A binder to this site on a sulfurtransferase from a Legionellales bacterium faced a problem of mixed chemistry: methionine, proline and aromatic side chains lay among glutamates, lysines and arginines, so nonpolar surface had to be covered without stranding charged groups. The binder was a nanobody (VHH), and residues were numbered sequentially along each chain. All structures and binding effects came from computation, and none was measured.

Target sequence: MIKEISSSEAYGILQESVDAVLIDVRTKMEYEYVGHPKDSIHIALKEPPEWKTFSSFVHDVSSLLKEKFPDVGDLPSIKIFLICRSGKRSSEAALLLEADGYKYLFNVYDGFEGDKNINGHRNLINGWRFSNLPWEQN

Starting nanobody sequence: EVQLVESGGGLVQTGGSLRLSCTASGSISIFDIMGWYRQVPGTQYELVAGILSDGGTLYEDSVKGRFTISRDNAKNTLYLQMNSLKPEDTGMYYCAGYDFRLDTVSWGQGTQVTVSS

The first variant had glutamate in place of Ile33, in the binder's CDR1 loop. The starting design had no reliable pose, so the isoleucine had no assignable contacts. The substitution was predicted to boost binding and was carried forward. Glu33 lay against target Met29, probably using its methylene groups to cover the methionine while keeping a polar tip.

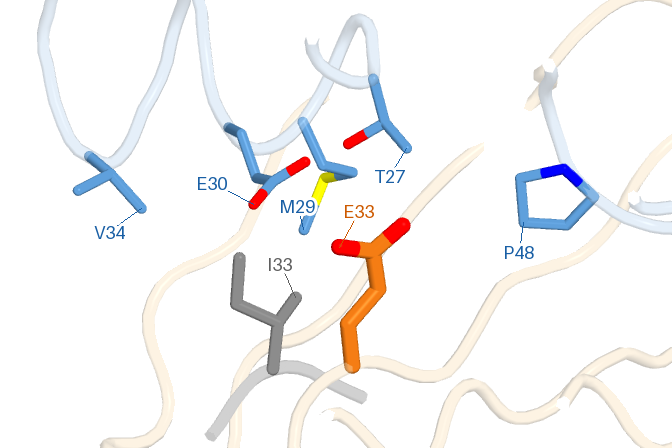
Glutamate in place of Ile33 near target Thr27, Met29 and Glu30, with the old side chain gray, the new one orange and target residues blue. Throughout, dashed lines are the polar contacts of just the one model drawn; the description keeps to bonds found in a majority of the models.

The next variant carried tryptophan in place of both Glu33, which touched target Met29, and CDR3 Tyr98, which rested on target Trp51. Computed binding went down sharply, and no dependable pose emerged. Two indole rings may have crowded the interface, although neither could be blamed alone.

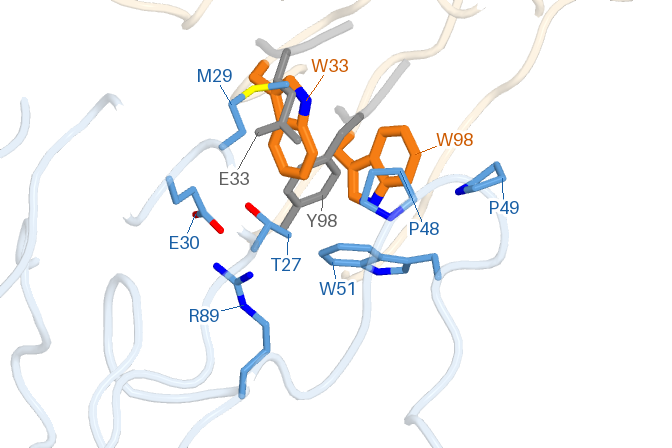
Tryptophan in place of Glu33 and Tyr98, with target Met29, Pro48 and Trp51.

Valine was tried in place of Gly56, a CDR2 residue that grazed target Tyr33. This variant ranked far lower and could not be positioned reliably. A branched side chain may have been incompatible with a loop conformation open to glycine.

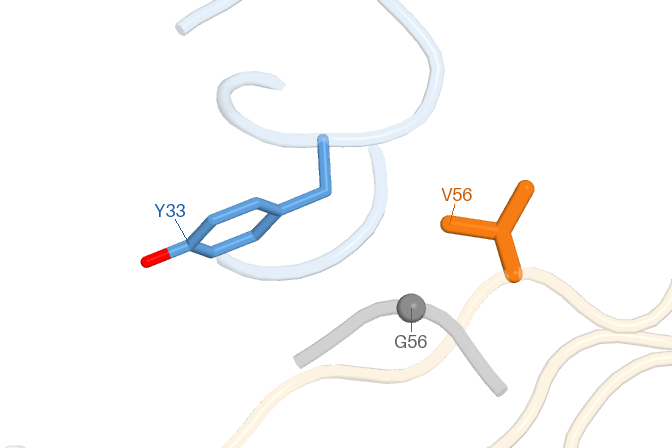
Valine in place of Gly56, with target Tyr33.

In CDR3, leucine was put in place of Phe100, which lay against target Arg85. Computed binding was essentially unchanged, and phenylalanine was kept. Leucine also packed on Arg85, suggesting that an aromatic ring was not essential at this stage.

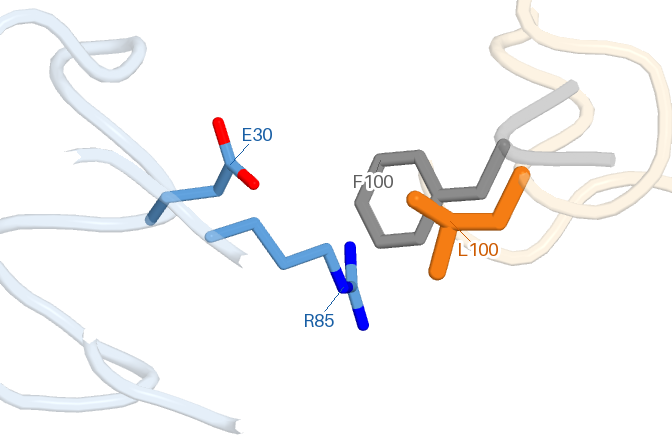
Leucine in place of Phe100, with target Glu30 and Arg85.

Another variant combined valine in place of Gly50 (CDR2) with isoleucine in place of Thr104 (CDR3). The original residues made only slight contact, with target Met29 and Trp51 respectively. The pair came out far behind in the prediction, with no settled pose. Added bulk at position 50 was one possible cause, but the effects were not separated.

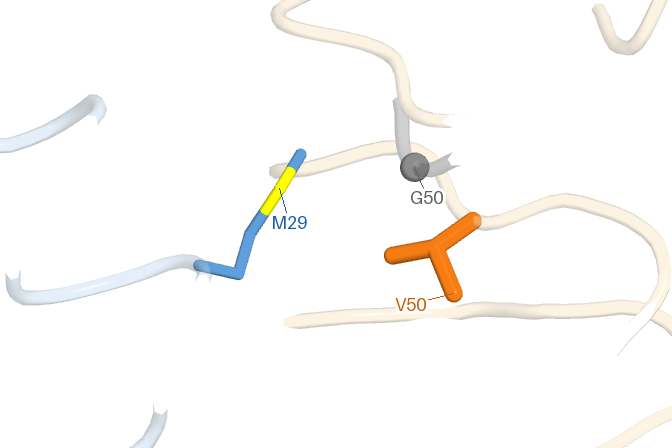
Valine in place of Gly50, with target Met29.

Valine in place of Leu58 was paired with glycine in place of Asp103. Leu58, in CDR2, packed against target Lys28, Met29 and Glu32, while Asp103, in CDR3, had a salt bridge to target Lys46 and a backbone hydrogen bond to Trp51. The combination was predicted to diminish binding greatly, and the pose became uncertain. Shortening the leucine, removing the carboxylate, or both could have been responsible.

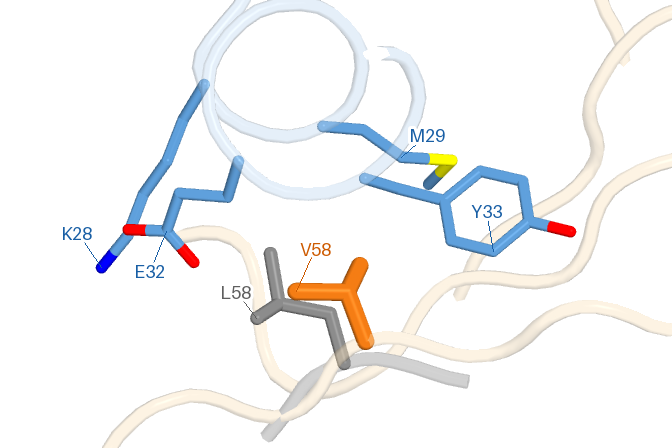
Valine in place of Leu58, with target Lys28, Met29, Glu32 and Tyr33.

Two CDR2 substitutions followed: isoleucine in place of Gly50, at the edge of target Met29, and tryptophan in place of Leu52, which covered target Met29 and Tyr33. The variant ranked far lower and lacked a trustworthy pose. Both substitutions added volume near Met29, where room may have been limited.

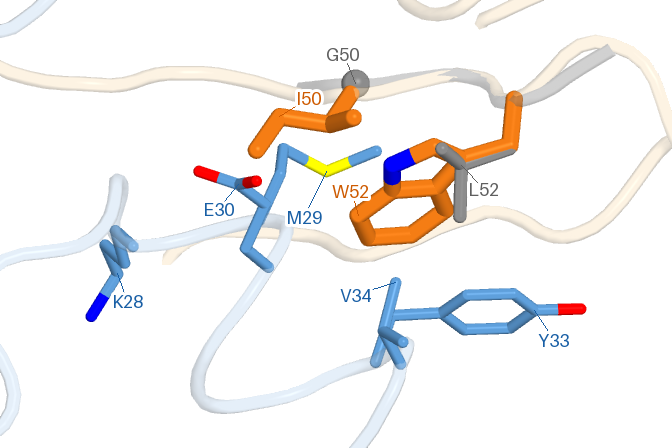
Tryptophan in place of Leu52 and isoleucine in place of Gly50, laid onto the earlier design's pose near target Met29 and Tyr33.

Phenylalanine in place of Tyr98 removed only the hydroxyl from the ring resting on target Trp51. Computed binding went down, and the binder could no longer be placed with confidence. The known contacts did not explain this sensitivity.

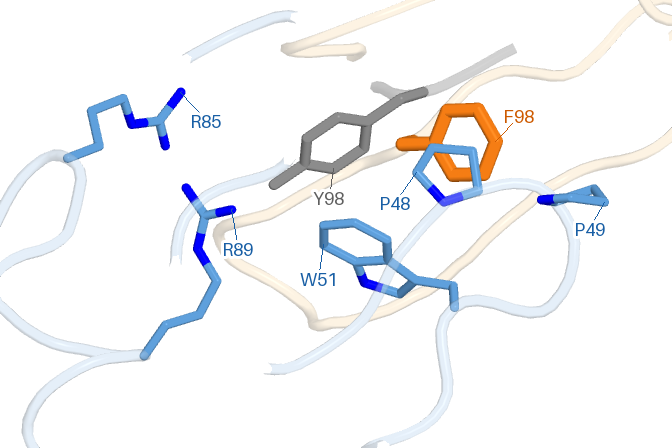
Phenylalanine in place of Tyr98, with target Pro48, Trp51 and Arg89.

Valine in place of Tyr98 exchanged the same ring on target Trp51 for a short, branched side chain. This variant came out far ahead in the prediction and became the best design so far. Val98 packed on target Pro48 as well as Trp51. Binder Glu33 gained contact with target Thr27, though it also approached the like-charged Glu47, and binder Asp54 met target Tyr33. The backbone hydrogen bond from Asp103 to target Trp51 was lost, as was the packing of Val105 on target Pro49. Since phenylalanine had not helped, the benefit probably came from smaller size, which let the surfaces settle together, more than from losing the hydroxyl.

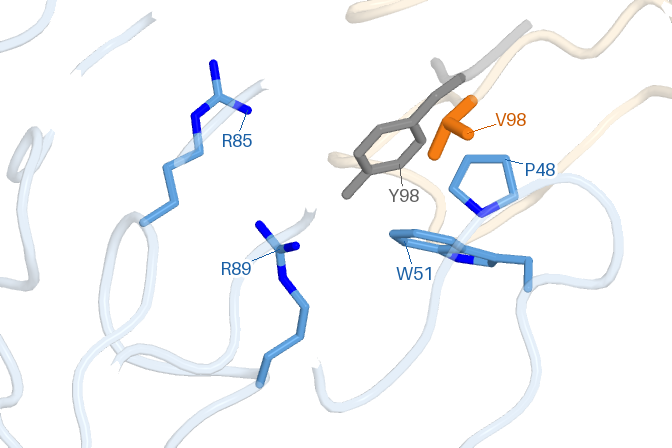
Valine in place of Tyr98, with target Pro48 and Trp51.

Aspartate was then tested in place of Arg101, a CDR3 residue with no consistent target contact. The variant ranked about level with the best design so far and was not adopted. Asp101 formed salt bridges with target Arg85, Lys116 and Arg122, while binder Leu52 lost contact with target Met29. The cost of stripping water from the charged groups may have offset their attraction.

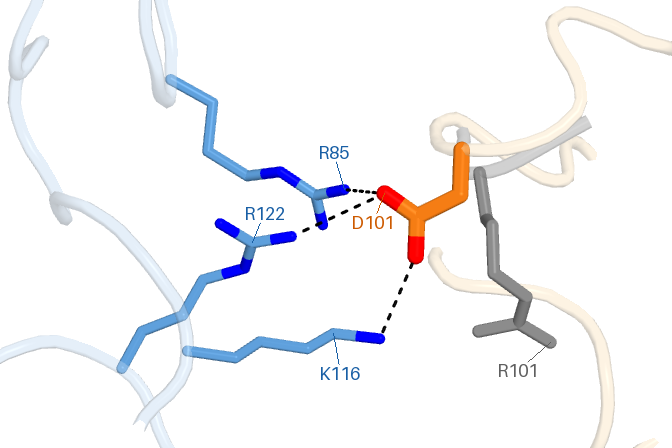
Aspartate in place of Arg101, with target Arg85, Lys116 and Arg122.

At the base of CDR3, aspartate was introduced in place of Ala96, which touched target Pro49. It was predicted to diminish binding. Asp96 reached both Pro48 and Pro49 of the target, but proline rings offer no hydrogen-bond donor, so the carboxylate was probably poorly compensated.

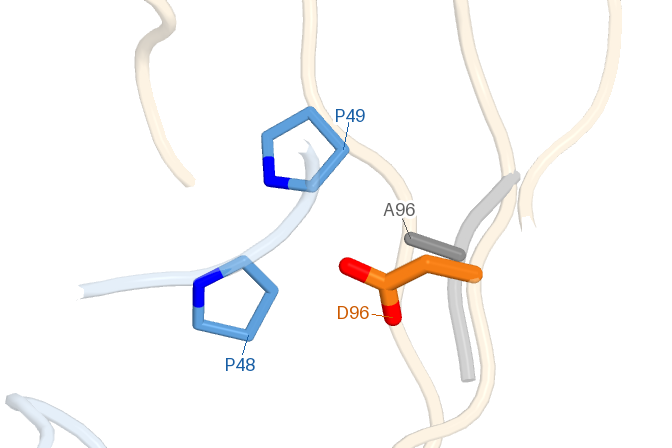
Aspartate in place of Ala96, with target Pro48 and Pro49.

Asparagine in place of Gly56 put a polar side chain where glycine had only brushed target Tyr33. This variant ranked lower, even though Asn56 packed against Tyr33 and hydrogen-bonded to it, and binder Val105 regained target Pro49. Together with the valine result, this suggested that the loop depended on glycine's backbone freedom.

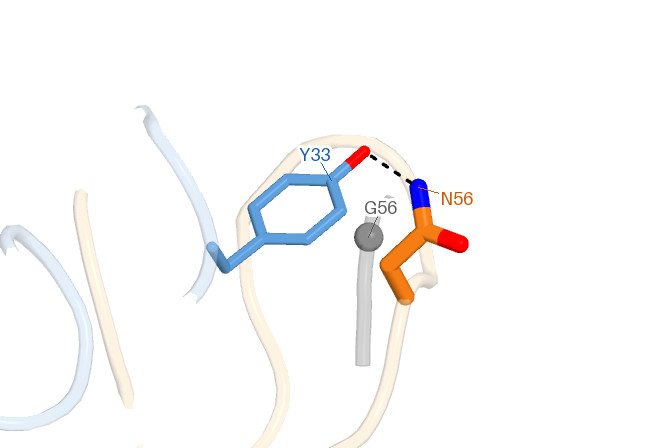
Asparagine in place of Gly56, with target Tyr33.

Tryptophan was examined in place of Phe100, which by now packed against target Thr27, Glu30, Trp51, Arg85 and Arg89. Computed binding went down steeply. Trp100 retained Glu30, Trp51 and Arg85 but lost Thr27 and Arg89, and the salt bridge between binder Asp32 and target Arg85 disappeared. A space that had accepted phenylalanine and, earlier, leucine was apparently too tight for an indole.

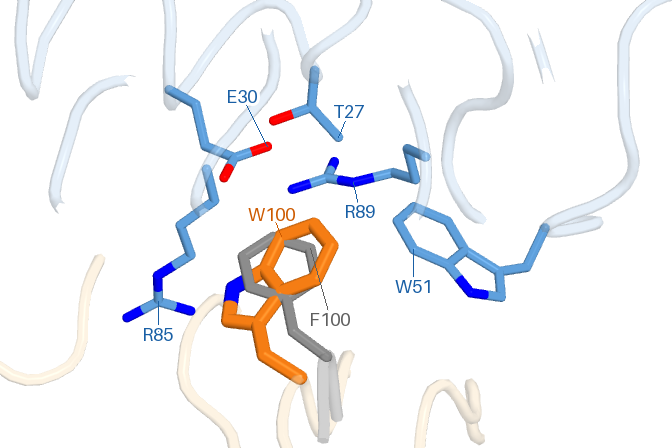
Tryptophan in place of Phe100, with target Thr27, Glu30, Trp51, Arg85 and Arg89.

Alanine in place of Val105 trimmed a CDR3 side chain lying on target Trp51. Predicted binding hardly moved, and valine was retained. Alanine still touched Trp51, although binder Trp107 lost its hydrogen bond to the backbone of target Pro49. The extra methyl groups of valine seemed to contribute little.

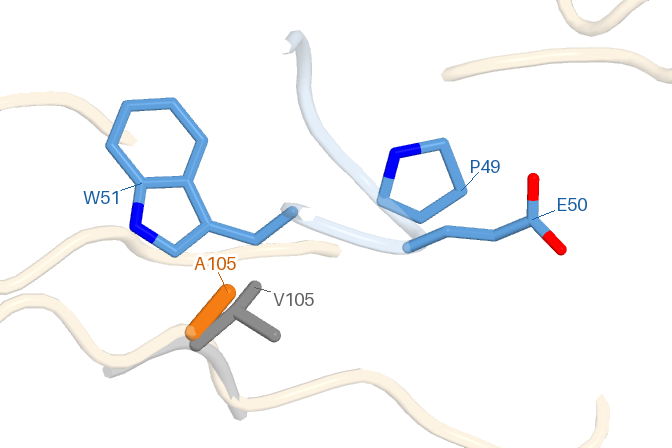
Alanine in place of Val105, with target Pro49, Glu50 and Trp51.

In CDR1, valine was tried in place of Met34, which had marginal contact with target Met29. The two designs ranked about equally, so methionine stayed. Valine's contact was just as slight, consistent with a position peripheral to the interface.

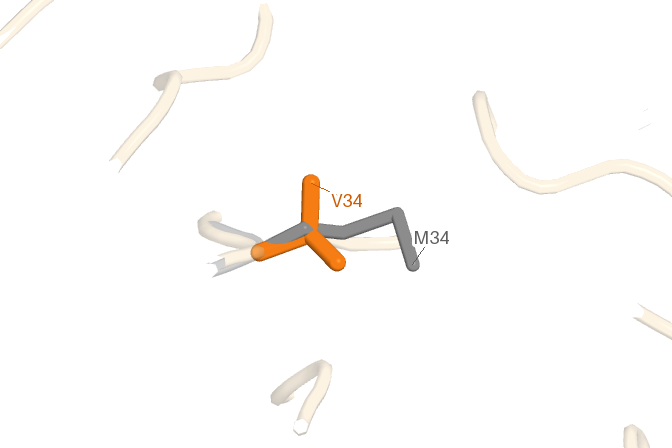
Valine in place of Met34, with no target residue close enough to be drawn.

Glutamine in place of Leu52 was combined with serine in place of Arg101. The leucine packed on target Met29 and Tyr33, whereas the arginine had no steady partner. Computed binding went up, and both substitutions were carried forward. Gln52 kept the Tyr33 contact but not Met29, and Ser101 hydrogen-bonded to target Arg85. A neutral hydroxyl may have suited this basic patch without the desolvation cost of a charge, but the gain could not be assigned to either substitution.

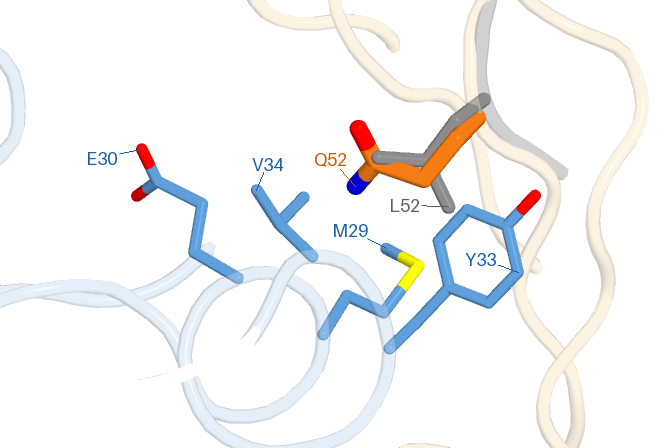
Glutamine in place of Leu52, with target Met29, Glu30, Tyr33 and Val34.

Aspartate in place of Glu33 shortened a side chain that hydrogen-bonded to target Thr27, packed on Thr27 and Met29, and lay near the like charges of Glu30 and Glu47. The variant came out behind in the prediction. Asp33 kept only Met29, while binder Leu47 lost target Met29 and Phe100 lost target Thr27. New contacts from Ser101 to target Lys116 and from Val105 to target Pro48 and Pro49 did not compensate. Glutamate's extra methylene was probably needed to reach Thr27.

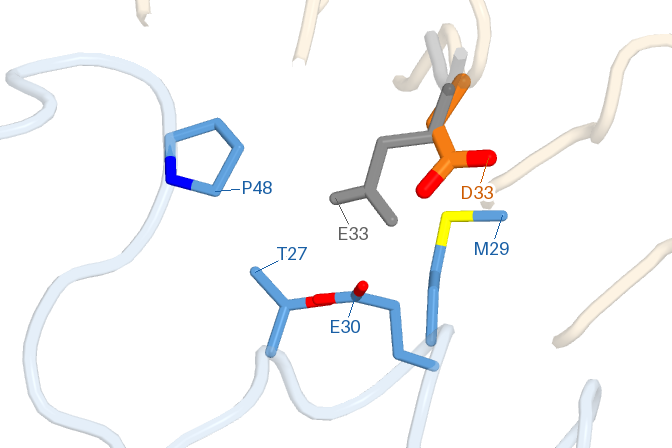
Aspartate in place of Glu33, with target Thr27, Met29, Glu30 and Pro48.

Glutamate in place of Val98 was tested with phenylalanine in place of Asp103. The valine packed on target Pro48 and Trp51, and the aspartate, though close to target Glu92, had a salt bridge to Lys46 and a hydrogen bond to Trp51. The variant ranked far lower, without a credible pose. It put a charge at a nonpolar contact and removed one from an ion pair, and either could have been costly.

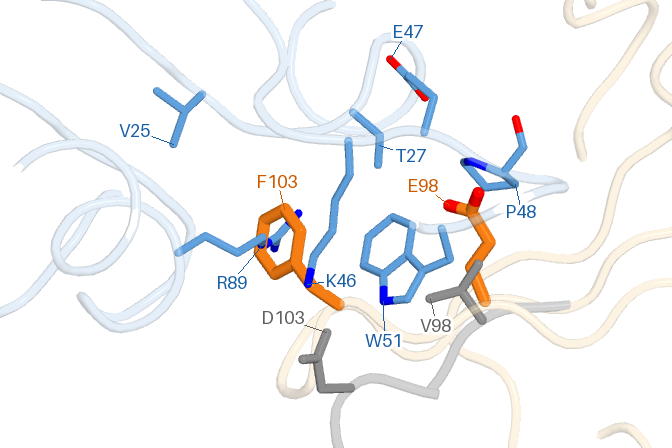
Phenylalanine in place of Asp103 and glutamate in place of Val98, laid onto the earlier design's pose near target Lys46, Pro48 and Trp51.

The best design overall carried Glu33, Gln52, Val98 and Ser101. It ranked far higher than the start and had a confidently predicted interface.

Final nanobody sequence: EVQLVESGGGLVQTGGSLRLSCTASGSISIFDEMGWYRQVPGTQYELVAGIQSDGGTLYEDSVKGRFTISRDNAKNTLYLQMNSLKPEDTGMYYCAGVDFSLDTVSWGQGTQVTVSS

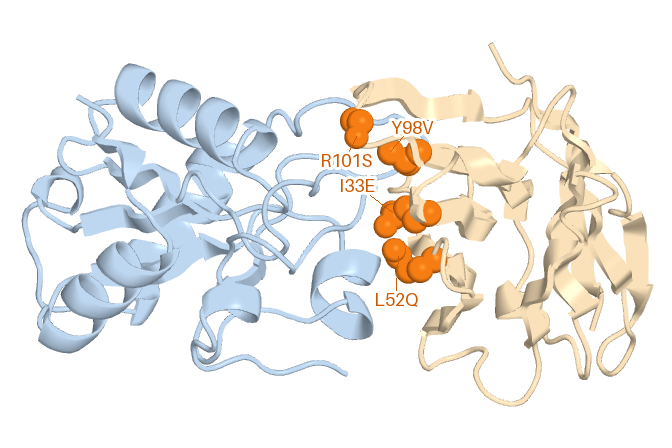
The whole final complex, with the target pale blue, the binder pale orange and side chains that differ from the start as orange spheres.

Overall, the predictions favored compact, nonpolar binder residues against the target's Pro48, Pro49 and Trp51: valine at 98, alanine at 96, and valine or alanine at 105. The binder's framework residues Tyr37, Tyr45 and Trp107, which were never varied, also covered this loop. Binder position 33 favored glutamate, long enough to span target Thr27 and Met29, and position 100 a hydrophobic side chain no larger than phenylalanine. In the modelled complex, binder Leu47 and Leu58 covered target Met29, Gln52 and Asp54 met target Tyr33, Asp32 and Ser101 engaged target Arg85, and Asp103 paired with target Lys46.

The predictions argued against aromatic rings at binder position 98, tryptophan at 100, aspartate at 33 or 96, and replacing Gly56. Bulk at 50 and the loss of Asp103 were also disfavored, though only in combination with other substitutions. Extra salt bridges or hydrogen bonds did not by themselves ensure better computed binding, and fit appeared to matter more.